# Pairing with a Strand and Its Flanking Helices: A Minibinder for a Flavodoxin Domain

## The target and its site

The target is a flavodoxin domain-containing protein from *Lactococcus*; the sequence used may be only one domain of it. Flavodoxin-like domains typically bind a flavin cofactor and serve in electron transfer.

Target sequence: MNTLIAYAGKTGNTTKCARRLAIRLKNVTLIDLNVEEVSPKDFDAVIVASPVYSHKFERSVQIFLRTYQNILENKLFAAFVTMV

The site centers on a target strand running from L76 to M83. On one side lies the target helix carrying N13, K16, C17, R20, L21 and R24; on the other lies the helix carrying L65, Q69, L72 and E73. The site therefore offers exposed strand backbone, greasy side chains and a cluster of positive charge.

The binder is a minibinder of 94 residues.

Starting binder sequence: MLKWLEEEYEKYPDYANIQAYVESEYGLSIAVYVGPAKVGLSELLESPPPKNEFNLTKVSKEEARKYYELAKEIIEVLEEVVEEYEEEEEEEEQ

Modelled complex:
């Protein structure tokens, strides 16, 4: 299974979770959406991750989800958010 | 939570839409959705969630197994991160 983990990284708990998950799972491509663009098209599974401030995902994650929503509907999918 | 997830999957082996919350006493909270991507996902995860839920969207048994296995791996990692966060905060109180 070919997995994309696409997250919005700055510092903190979201990045730590995404990195650790990338180690735990096999065959992972880990992408910081604040640094790079990626299409989910060639992945079997997609995990998105974001911190949440004031009820909003990071902008890069929002754009990713909107841009690729039709592709993501056909994938094994997960999302998680961190909050403090 | 992993025991809760296993029990729910045994009851509903052809359903998806797992919502889980991993919370610490020291402020860190993590909300998880595992299931088919859908419109309004950011609003779902941003609302103060109720308790852990296995919201029922019917899928094939093969798909449900894949969602369950994915959820298990994600929740294991998130619980580890929250445990480490709690240990760090406890040490600061001592």
């Amino acid at each position: 299974m070919n997995t994309l983990i696409a997250y919005a990284g700055k510092t903190g708990n979201t990045t730590k979770c995404a990195r650790r998950l990338a180690i735990r799972l096999k065959n992972v491509t880990l992408i910081d959406l604040n640094v790079e663009e990626v299409s989910p098209k060639d992945f079997d599974a997609v995990i998105v991750a974001s911190p949440v401030y004031s009820h909003k995902f990071e902008r890069s994650v929002q754009i990713f989800l909107r841009t690729y929503q039709n592709i993501l509907e056909n994938k094994l999918f997960a999302a998680f958010v961190t909050m403090v | 939570m992993l025991k809760w997830l296993e029990e729910e999957y045994e009851k509903y082996p052809d359903y998806a839409n797992i919502q889980a919350y991993v919370e610490s006493e020291y402020g860190l909270s993590i909300a998880v959705y595992v299931g088919p991507a859908k419109v309004g996902l950011s609003e779902l995860l941003e609302s103060p969630p109720p308790k852990n839920e296995f919201n029922l969207t019917k899928v094939s048994k093969e798909e449900a197994r894949k969602y369950y296995e994915l959820a298990k791996e994600i929740i294991e990692v998130l619980e580890e991160v929250v445990e480490e966060y709690e240990e760090e905060e406890e040490e600061e109180e001592q």

Its strand 2 lines up with the target strand: the backbones of S29, A31, Y33 and G35 hydrogen-bond to those of target M83, V81, A79 and F77. Binder helix 2 sets A37, L41 and L45 against target L72, F77 and F57. Binder helix 3 lays I74, V77, L78 and V81 over the target's first helix, while E76, E80 and E84 form salt bridges with its arginines and lysine.

The structures and the effects on binding described here all come from computer prediction; none has been measured at the bench. Each variant is compared with the incumbent, the design predicted to be best so far.

## Strand 2 and the long helix

L28F/Y67W/V81L/Y85H is predicted to be unfavorable for binding, so the incumbent stays. L28 sits at the start of strand 2, where it touches target N13 and V84; F28 keeps N13 but trades V84 for T82. On helix 3, W67 holds L76 and adds F77, L81 keeps its predecessor's contacts, and H85 only grazes N13. Nearby, I30 loses T82. The larger ring at position 28 may fit the strand's end less well than leucine, but the edits arrive together and none can be singled out.

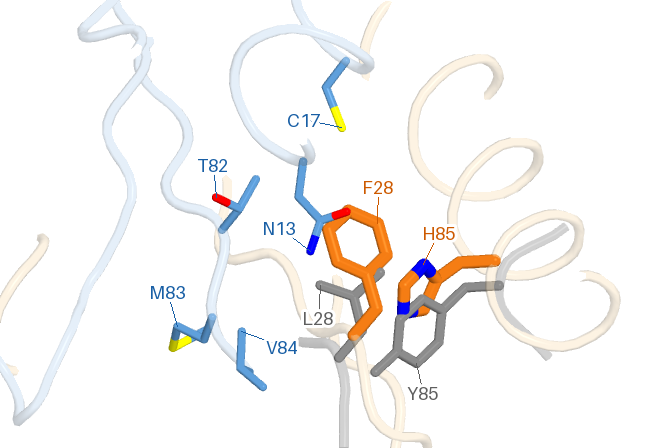
Close-up of L28F and Y85H near target N13, C17, T82, M83 and V84, with the old side chains in gray, the new ones in orange and the target's residues in blue. Here and below, any dashes link polar atoms that lie close in one sampled model; the text follows the consensus of the predictions, so the two can differ.

E46K/E80K probably makes no difference to binding, according to the model, and is not carried forward. E46, at the end of helix 2, only brushes target H55, and K46 loses even that. On helix 3, E80 gives up its salt bridge with target R24, as expected when a positive charge replaces a negative one. Binder E73 now pairs with R24 instead, and L45 gains contact with V52 and a hydrogen bond from its backbone to H55. These gains may offset the loss.

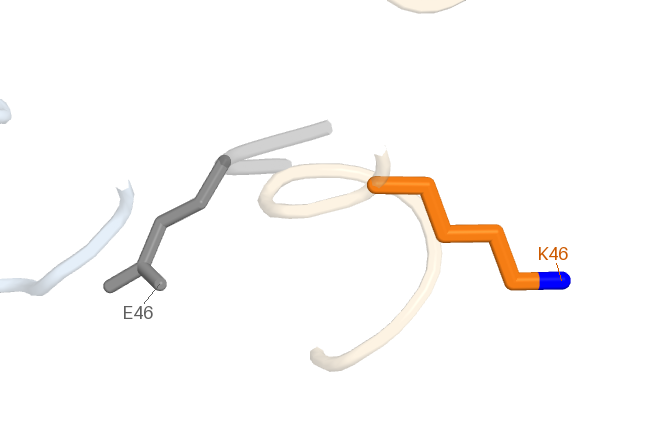
Close-up of E46K, with the old binder laid onto the new pose; no target residue is close enough to be drawn.

With L28K/E76S/L78D/E80W in place, the binder is predicted to underperform the incumbent, which remains. K28 has only slight contact with target N13 and M83. S76 cannot keep the salt bridge with R24, and W80 exchanges its own for contact with C17. D78 loses both C17 and F80, which L78 had covered. Binder E73 picks up R24 and I74 reaches F80, but I74 loses I47, V77 loses R24 and E84 loses R20. A likely contributor is the acid at position 78, since a charge suits a greasy patch poorly, though the combination hides its share.

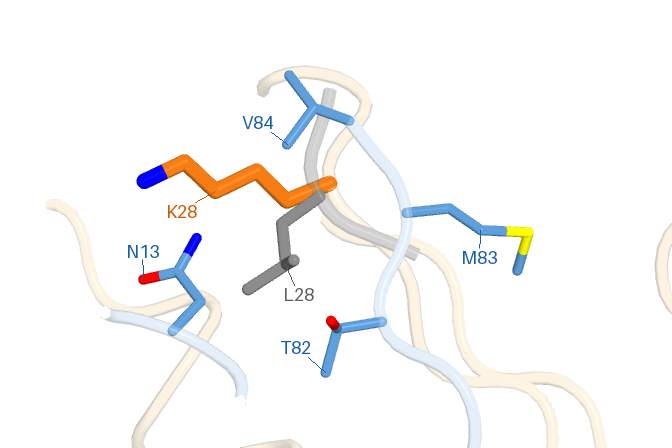
Close-up of L28K near target N13, T82, M83 and V84.

## Helix 2 and the middle of helix 3

G35A/L41N/L45A/E73A is predicted to be neutral for binding, and the incumbent is kept. In the loop after strand 2, A35 preserves the backbone hydrogen bond with target F77. On helix 2, N41 loses F77 and A45 only skims F57. On helix 3, A73 keeps just a light touch on L21 and L25. The model apparently tolerates these trimmed contacts as a set, perhaps because the backbone pairing survives; the effect of each edit alone is unknown.

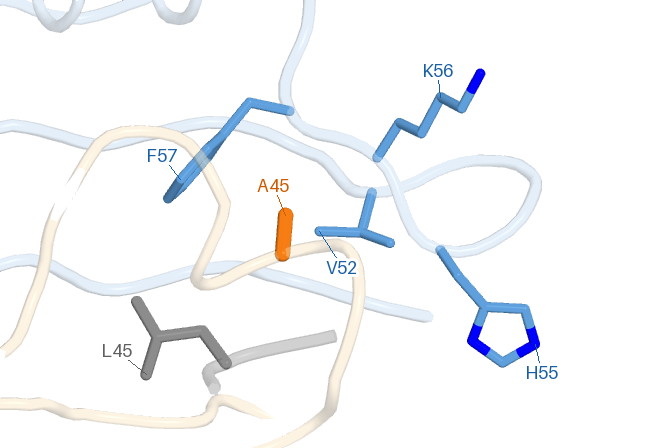
Close-up of L45A near target V52, H55, K56 and F57, with the old binder laid onto the new pose.

E76W/V77F probably impairs binding, the model suggests, and the incumbent stands. Both positions lie on helix 3, facing the target's first helix. W76 gives up the salt bridge with target R24. F77 keeps R20, L21 and R24 and adds C17, yet its neighbors lose ground: I30 leaves T82, I74 leaves L21 and L78 leaves C17. The bulky rings may crowd those neighbors, but the two edits are not separated.

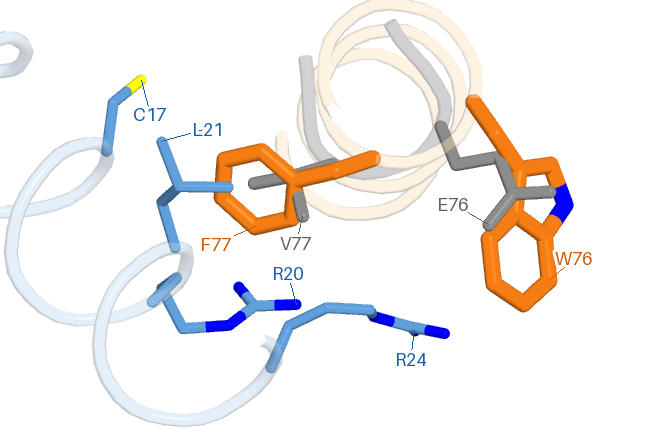
Close-up of V77F and E76W near target C17, R20, L21 and R24.

With S42T/E46G in place, the binder is predicted to match the incumbent, and neither edit is adopted. Both positions are on helix 2. S42 has no steady contact with the target, and T42 adds only a light brush with F57. G46 grazes H55 much as E46 does. With so little contact at either position before or after, a flat result is plausible.

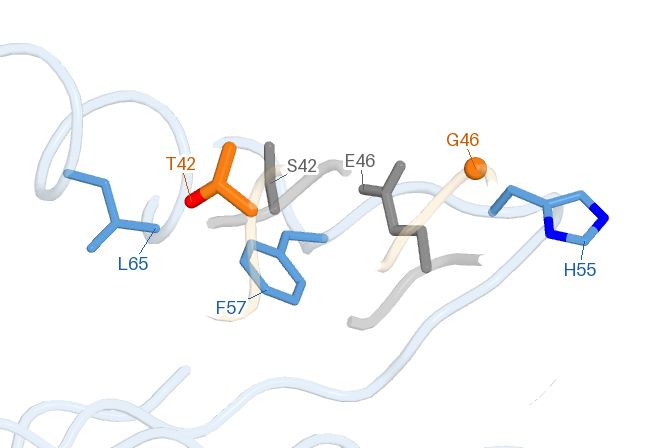
Close-up of E46G and S42T near target H55, F57 and L65, with the old binder laid onto the new pose.

## The ends of strand 2 and helix 2

L28G/L41H is predicted to be unfavorable for binding, leaving the incumbent in place. Glycine has no side chain to fill the spot where L28 meets target N13 and V84; G28 merely skims M83. On helix 2, H41 swaps firm contact with F77 for slight contact with L65 and Q69. Binder Y21 gains M83. The likeliest reason is lost hydrophobic cover, though the variant does not show which position matters more.

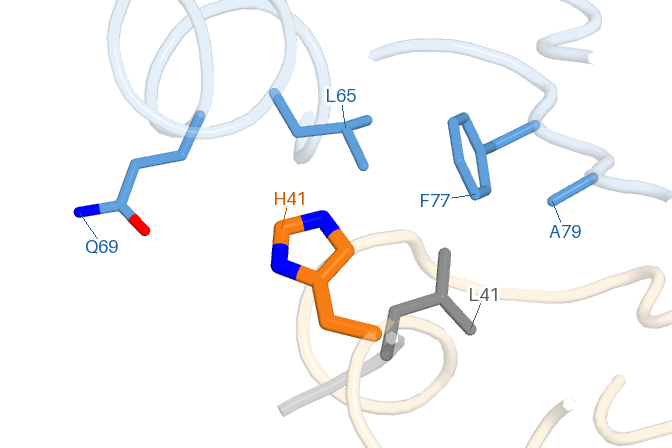
Close-up of L41H near target L65, Q69, F77 and A79.

I30L/E84D probably makes no difference to binding by the model's estimate, and the incumbent is retained. In strand 2, L30 keeps target T82 but loses F80. On helix 3, the shorter acid D84 keeps its salt bridge with R20 but not the one with K16. Elsewhere, binder E73 gains contact and a salt bridge with R24, and V77 gains C17. Both edits preserve the character of the side chain, greasy for greasy and acid for acid, which may explain the tolerance.

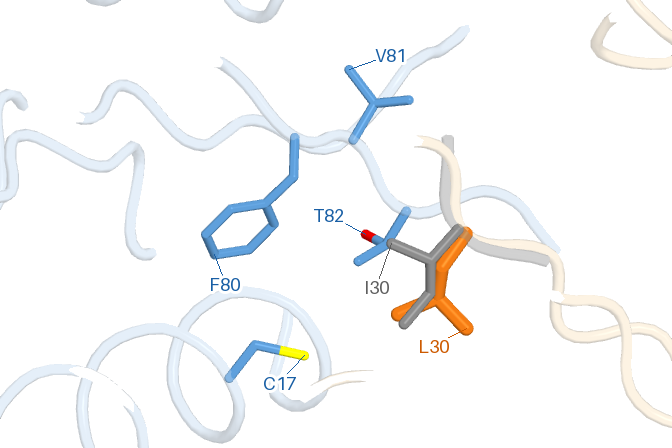
Close-up of I30L near target C17, F80, V81 and T82.

## The turn after helix 2

With E46K/S47E/K58P/E92L in place, the binder is predicted to outperform the incumbent, and all these edits are carried forward. S47, in the loop just after helix 2, has no steady contact with the target; E47 hydrogen-bonds to H55 and rests against it. K46 makes no steady contact, nor do P58 in its loop or L92 near the end of helix 3. L44 gains V81, while L45 gains V52 and a backbone hydrogen bond to H55. The new polar contact from E47 may help. The L45 gains also appear with E46K/E80K, which is predicted neutral, so they are a weak explanation on their own.

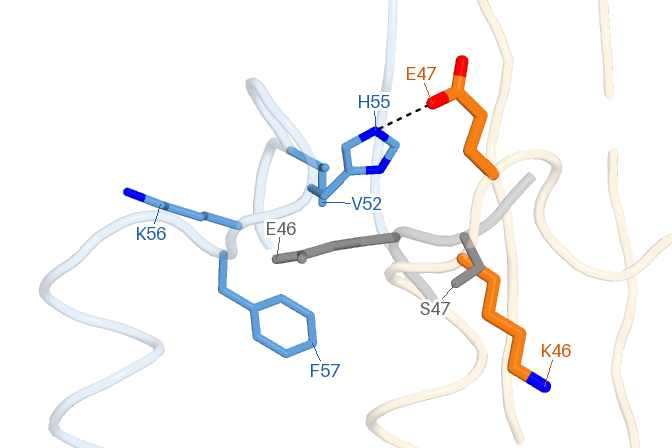
Close-up of E46K and S47E near target V52, H55, K56 and F57.

## Strand 2 and the charged edge of helix 3

L28Y/A31I/I74V/E88D is predicted to be unfavorable for binding, and the incumbent does not change. Y28 keeps target N13 and adds V84. In mid-strand, I31 retains the backbone hydrogen bond with V81 and adds side-chain contact with V81 and M83. On helix 3, the smaller V74 loses I47, and D88 loses the salt bridge that E88 makes with K16. L70 gains A78, while I30 loses T82 and L45 loses K56. The shorter acid at position 88 may simply fall short of K16, but the drop cannot be assigned to any one edit.

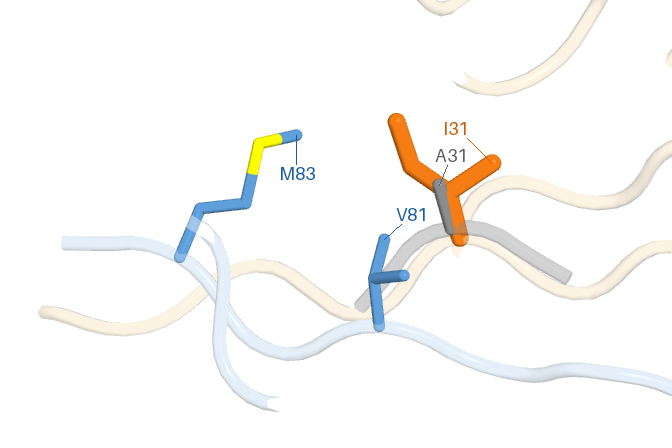
Close-up of A31I near target V81 and M83.

## Away from the contact surface

E10K/P50S probably improves binding, the model indicates, and both edits are carried forward. Position 10 is on helix 1 and position 50 is in the loop after helix 2; neither has a steady contact with the target before or after. Elsewhere, A37 gains target E73, but L44 loses A79 and V81, and L45 loses V52. The contacts do not explain the gain. Any benefit could come through the binder's own fold, which these contacts do not reveal.

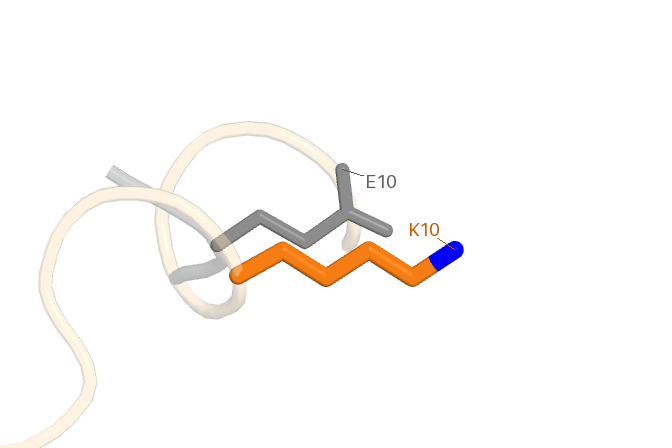
Close-up of E10K; no target residue is close enough to be drawn.

## Mid-strand and the face of helix 2

With A31W/L41Y in place, the binder is predicted to underperform the incumbent, which is kept. W31 retains the backbone hydrogen bond with target V81 and adds side-chain contact with the same residue. On helix 2, Y41 keeps L65 but loses F77, which L41 also covers. A37 loses target E73, and V81 of the binder loses R20. The size of tryptophan may disturb the surroundings of the strand, although L41Y could be equally responsible.

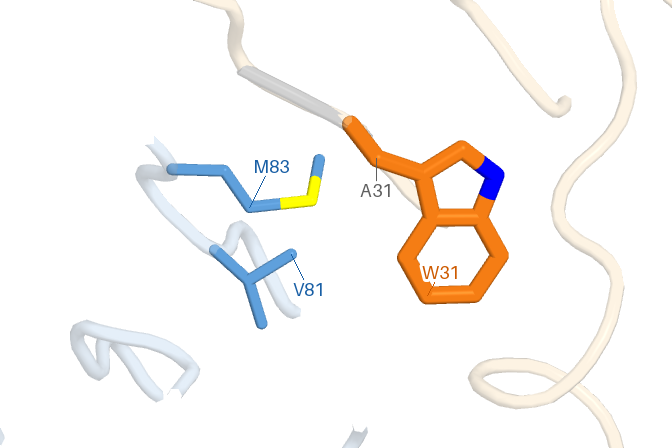
Close-up of A31W near target V81 and M83.

A37Y/Y85K is predicted to be unfavorable for binding, so neither edit is adopted. At the start of helix 2, Y37 keeps target L72, E73 and F77, adds Q69, and hydrogen-bonds through its side chain to the backbone of L65. K38 next door loses E73. On helix 3, K85 lightly touches N13 and K16, placing like charges near each other. That may count against it, but the richer contacts of Y37 leave the overall result largely unexplained.

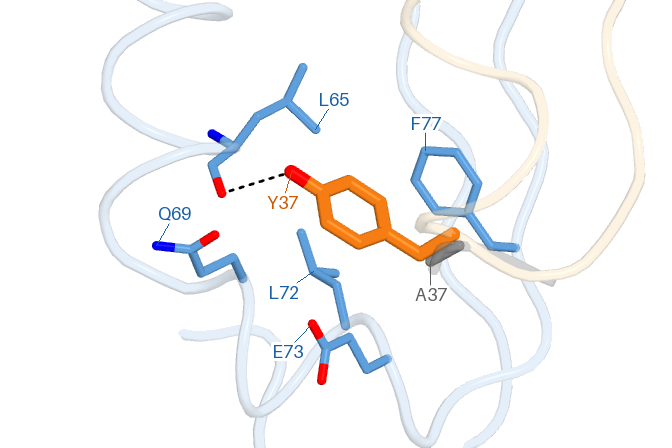
Close-up of A37Y near target L65, Q69, L72, E73 and F77.

A31V/L44F probably impairs binding, in the model's view, and the incumbent holds. V31 keeps the backbone hydrogen bond with target V81 and adds side-chain contact with V81 and M83. On helix 2, F44 gives up F57 for a faint touch on A79, and A37 loses target E73. The larger ring may not settle where L44 does; the variant cannot tell this apart from the effect of V31.

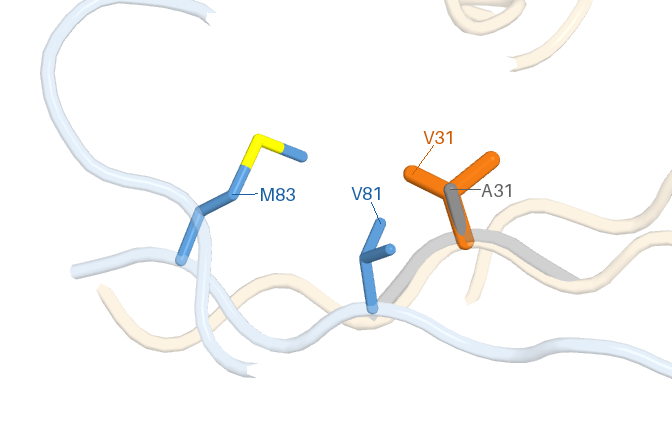
Close-up of A31V near target V81 and M83.

## Strand, turn and helix together

With I30P/P48I/L70A/V77I in place, the binder is predicted to fall far short of the incumbent, which remains. P30 keeps target T82 but loses F80. In the loop after helix 2, I48 holds V81, adds V52, H55, K56 and F57, and gains a backbone hydrogen bond with H55. On helix 3, A70 loses L76, while I77 keeps its contacts and adds C17. I74 also gains F80, but L45 moves from F57 to L65 and R66, A37 loses target E73 and Y67 loses F77. Proline is a poor strand residue and may be a large part of the problem, though no variant tests it alone.

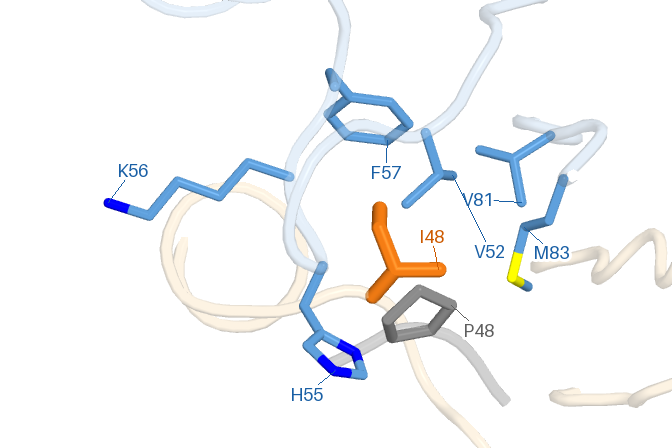
Close-up of P48I near target V52, H55, K56, F57, V81 and M83.

K3E/N17L/I30M/T57V is predicted to be neutral for binding, and the incumbent is unchanged. E3 on helix 1, and L17 and V57 in loops, have no steady contact with the target, like the residues they replace. M30 keeps T82 and exchanges F80 for C17. L44 gains F77, L41 and Y67 lose it, and L45 shifts from F57 to L65 and R66. Methionine is greasy like isoleucine, which may be why the strand accepts it.

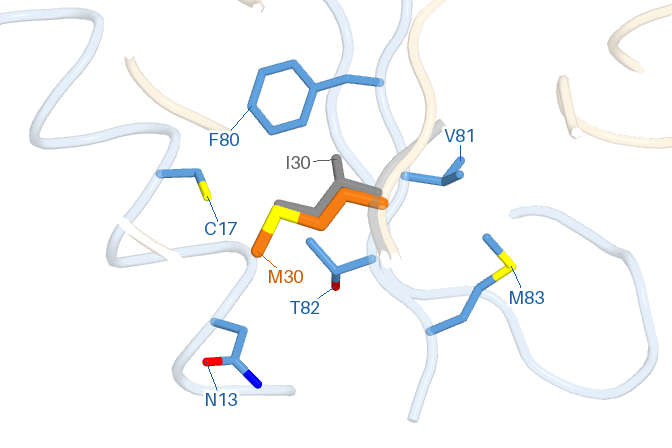
Close-up of I30M near target N13, C17, F80, V81, T82 and M83.

## The best design

The overall best is the incumbent carrying E10K, E46K, S47E, P50S, K58P and E92L. It is predicted to bind far better than the starting design, and its modelled interface is confident.

Final binder sequence: MLKWLEEEYKKYPDYANIQAYVESEYGLSIAVYVGPAKVGLSELLKEPPSKNEFNLTPVSKEEARKYYELAKEIIEVLEEVVEEYEEEEEELEQ

The strand pairing, the greasy contacts and the salt bridges to R20 and R24 all persist. The contact between E47 and target H55 is not among the steady contacts of this final model, so its role stays uncertain.

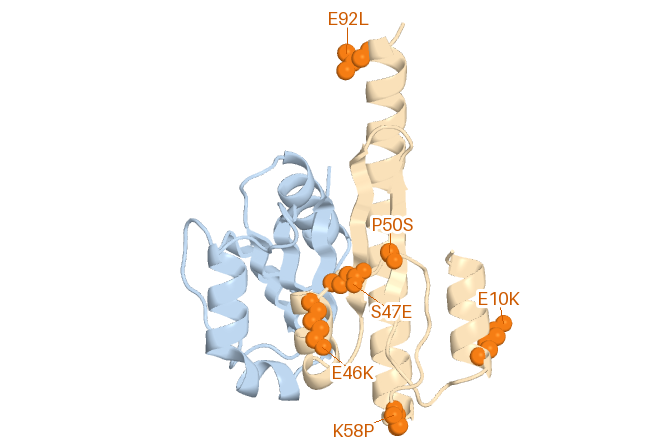
The whole final complex, with the target in pale blue, the binder in pale orange and the side chains that differ from the start shown as orange spheres.

## What this target wants from a binder

The predictions favor a binder strand that pairs backbone to backbone with the target's F77–M83 stretch. Leucine at position 28 is the safest choice: phenylalanine, tyrosine, lysine and glycine all appear in variants predicted to be worse, though always with other edits. Position 30 wants a greasy side chain; leucine and methionine appear in neutral variants, and proline only in one predicted to be far worse. Position 31 favors small alanine, since valine, isoleucine and tryptophan add contact without a predicted gain, again never alone.

On helix 2, A37 is best left small on present evidence. L41 and L45 cover F77 and F57, yet trimming both in one variant is predicted to be neutral, so neither looks strictly essential.

On helix 3, the predictions favor greasy residues at 74, 77 and 78, and acids facing R20 and R24. Single salt bridges may be replaceable, as the neutral E80K variant suggests when E73 steps in.

The combinations to avoid are those that put charge on the greasy patch, proline in the strand or bulky rings into a settled face. More contacts do not reliably mean better predicted binding. Both predicted improvements come from edits in the turn after helix 2 and at positions away from the target, so these deserve attention once the core contacts are in place.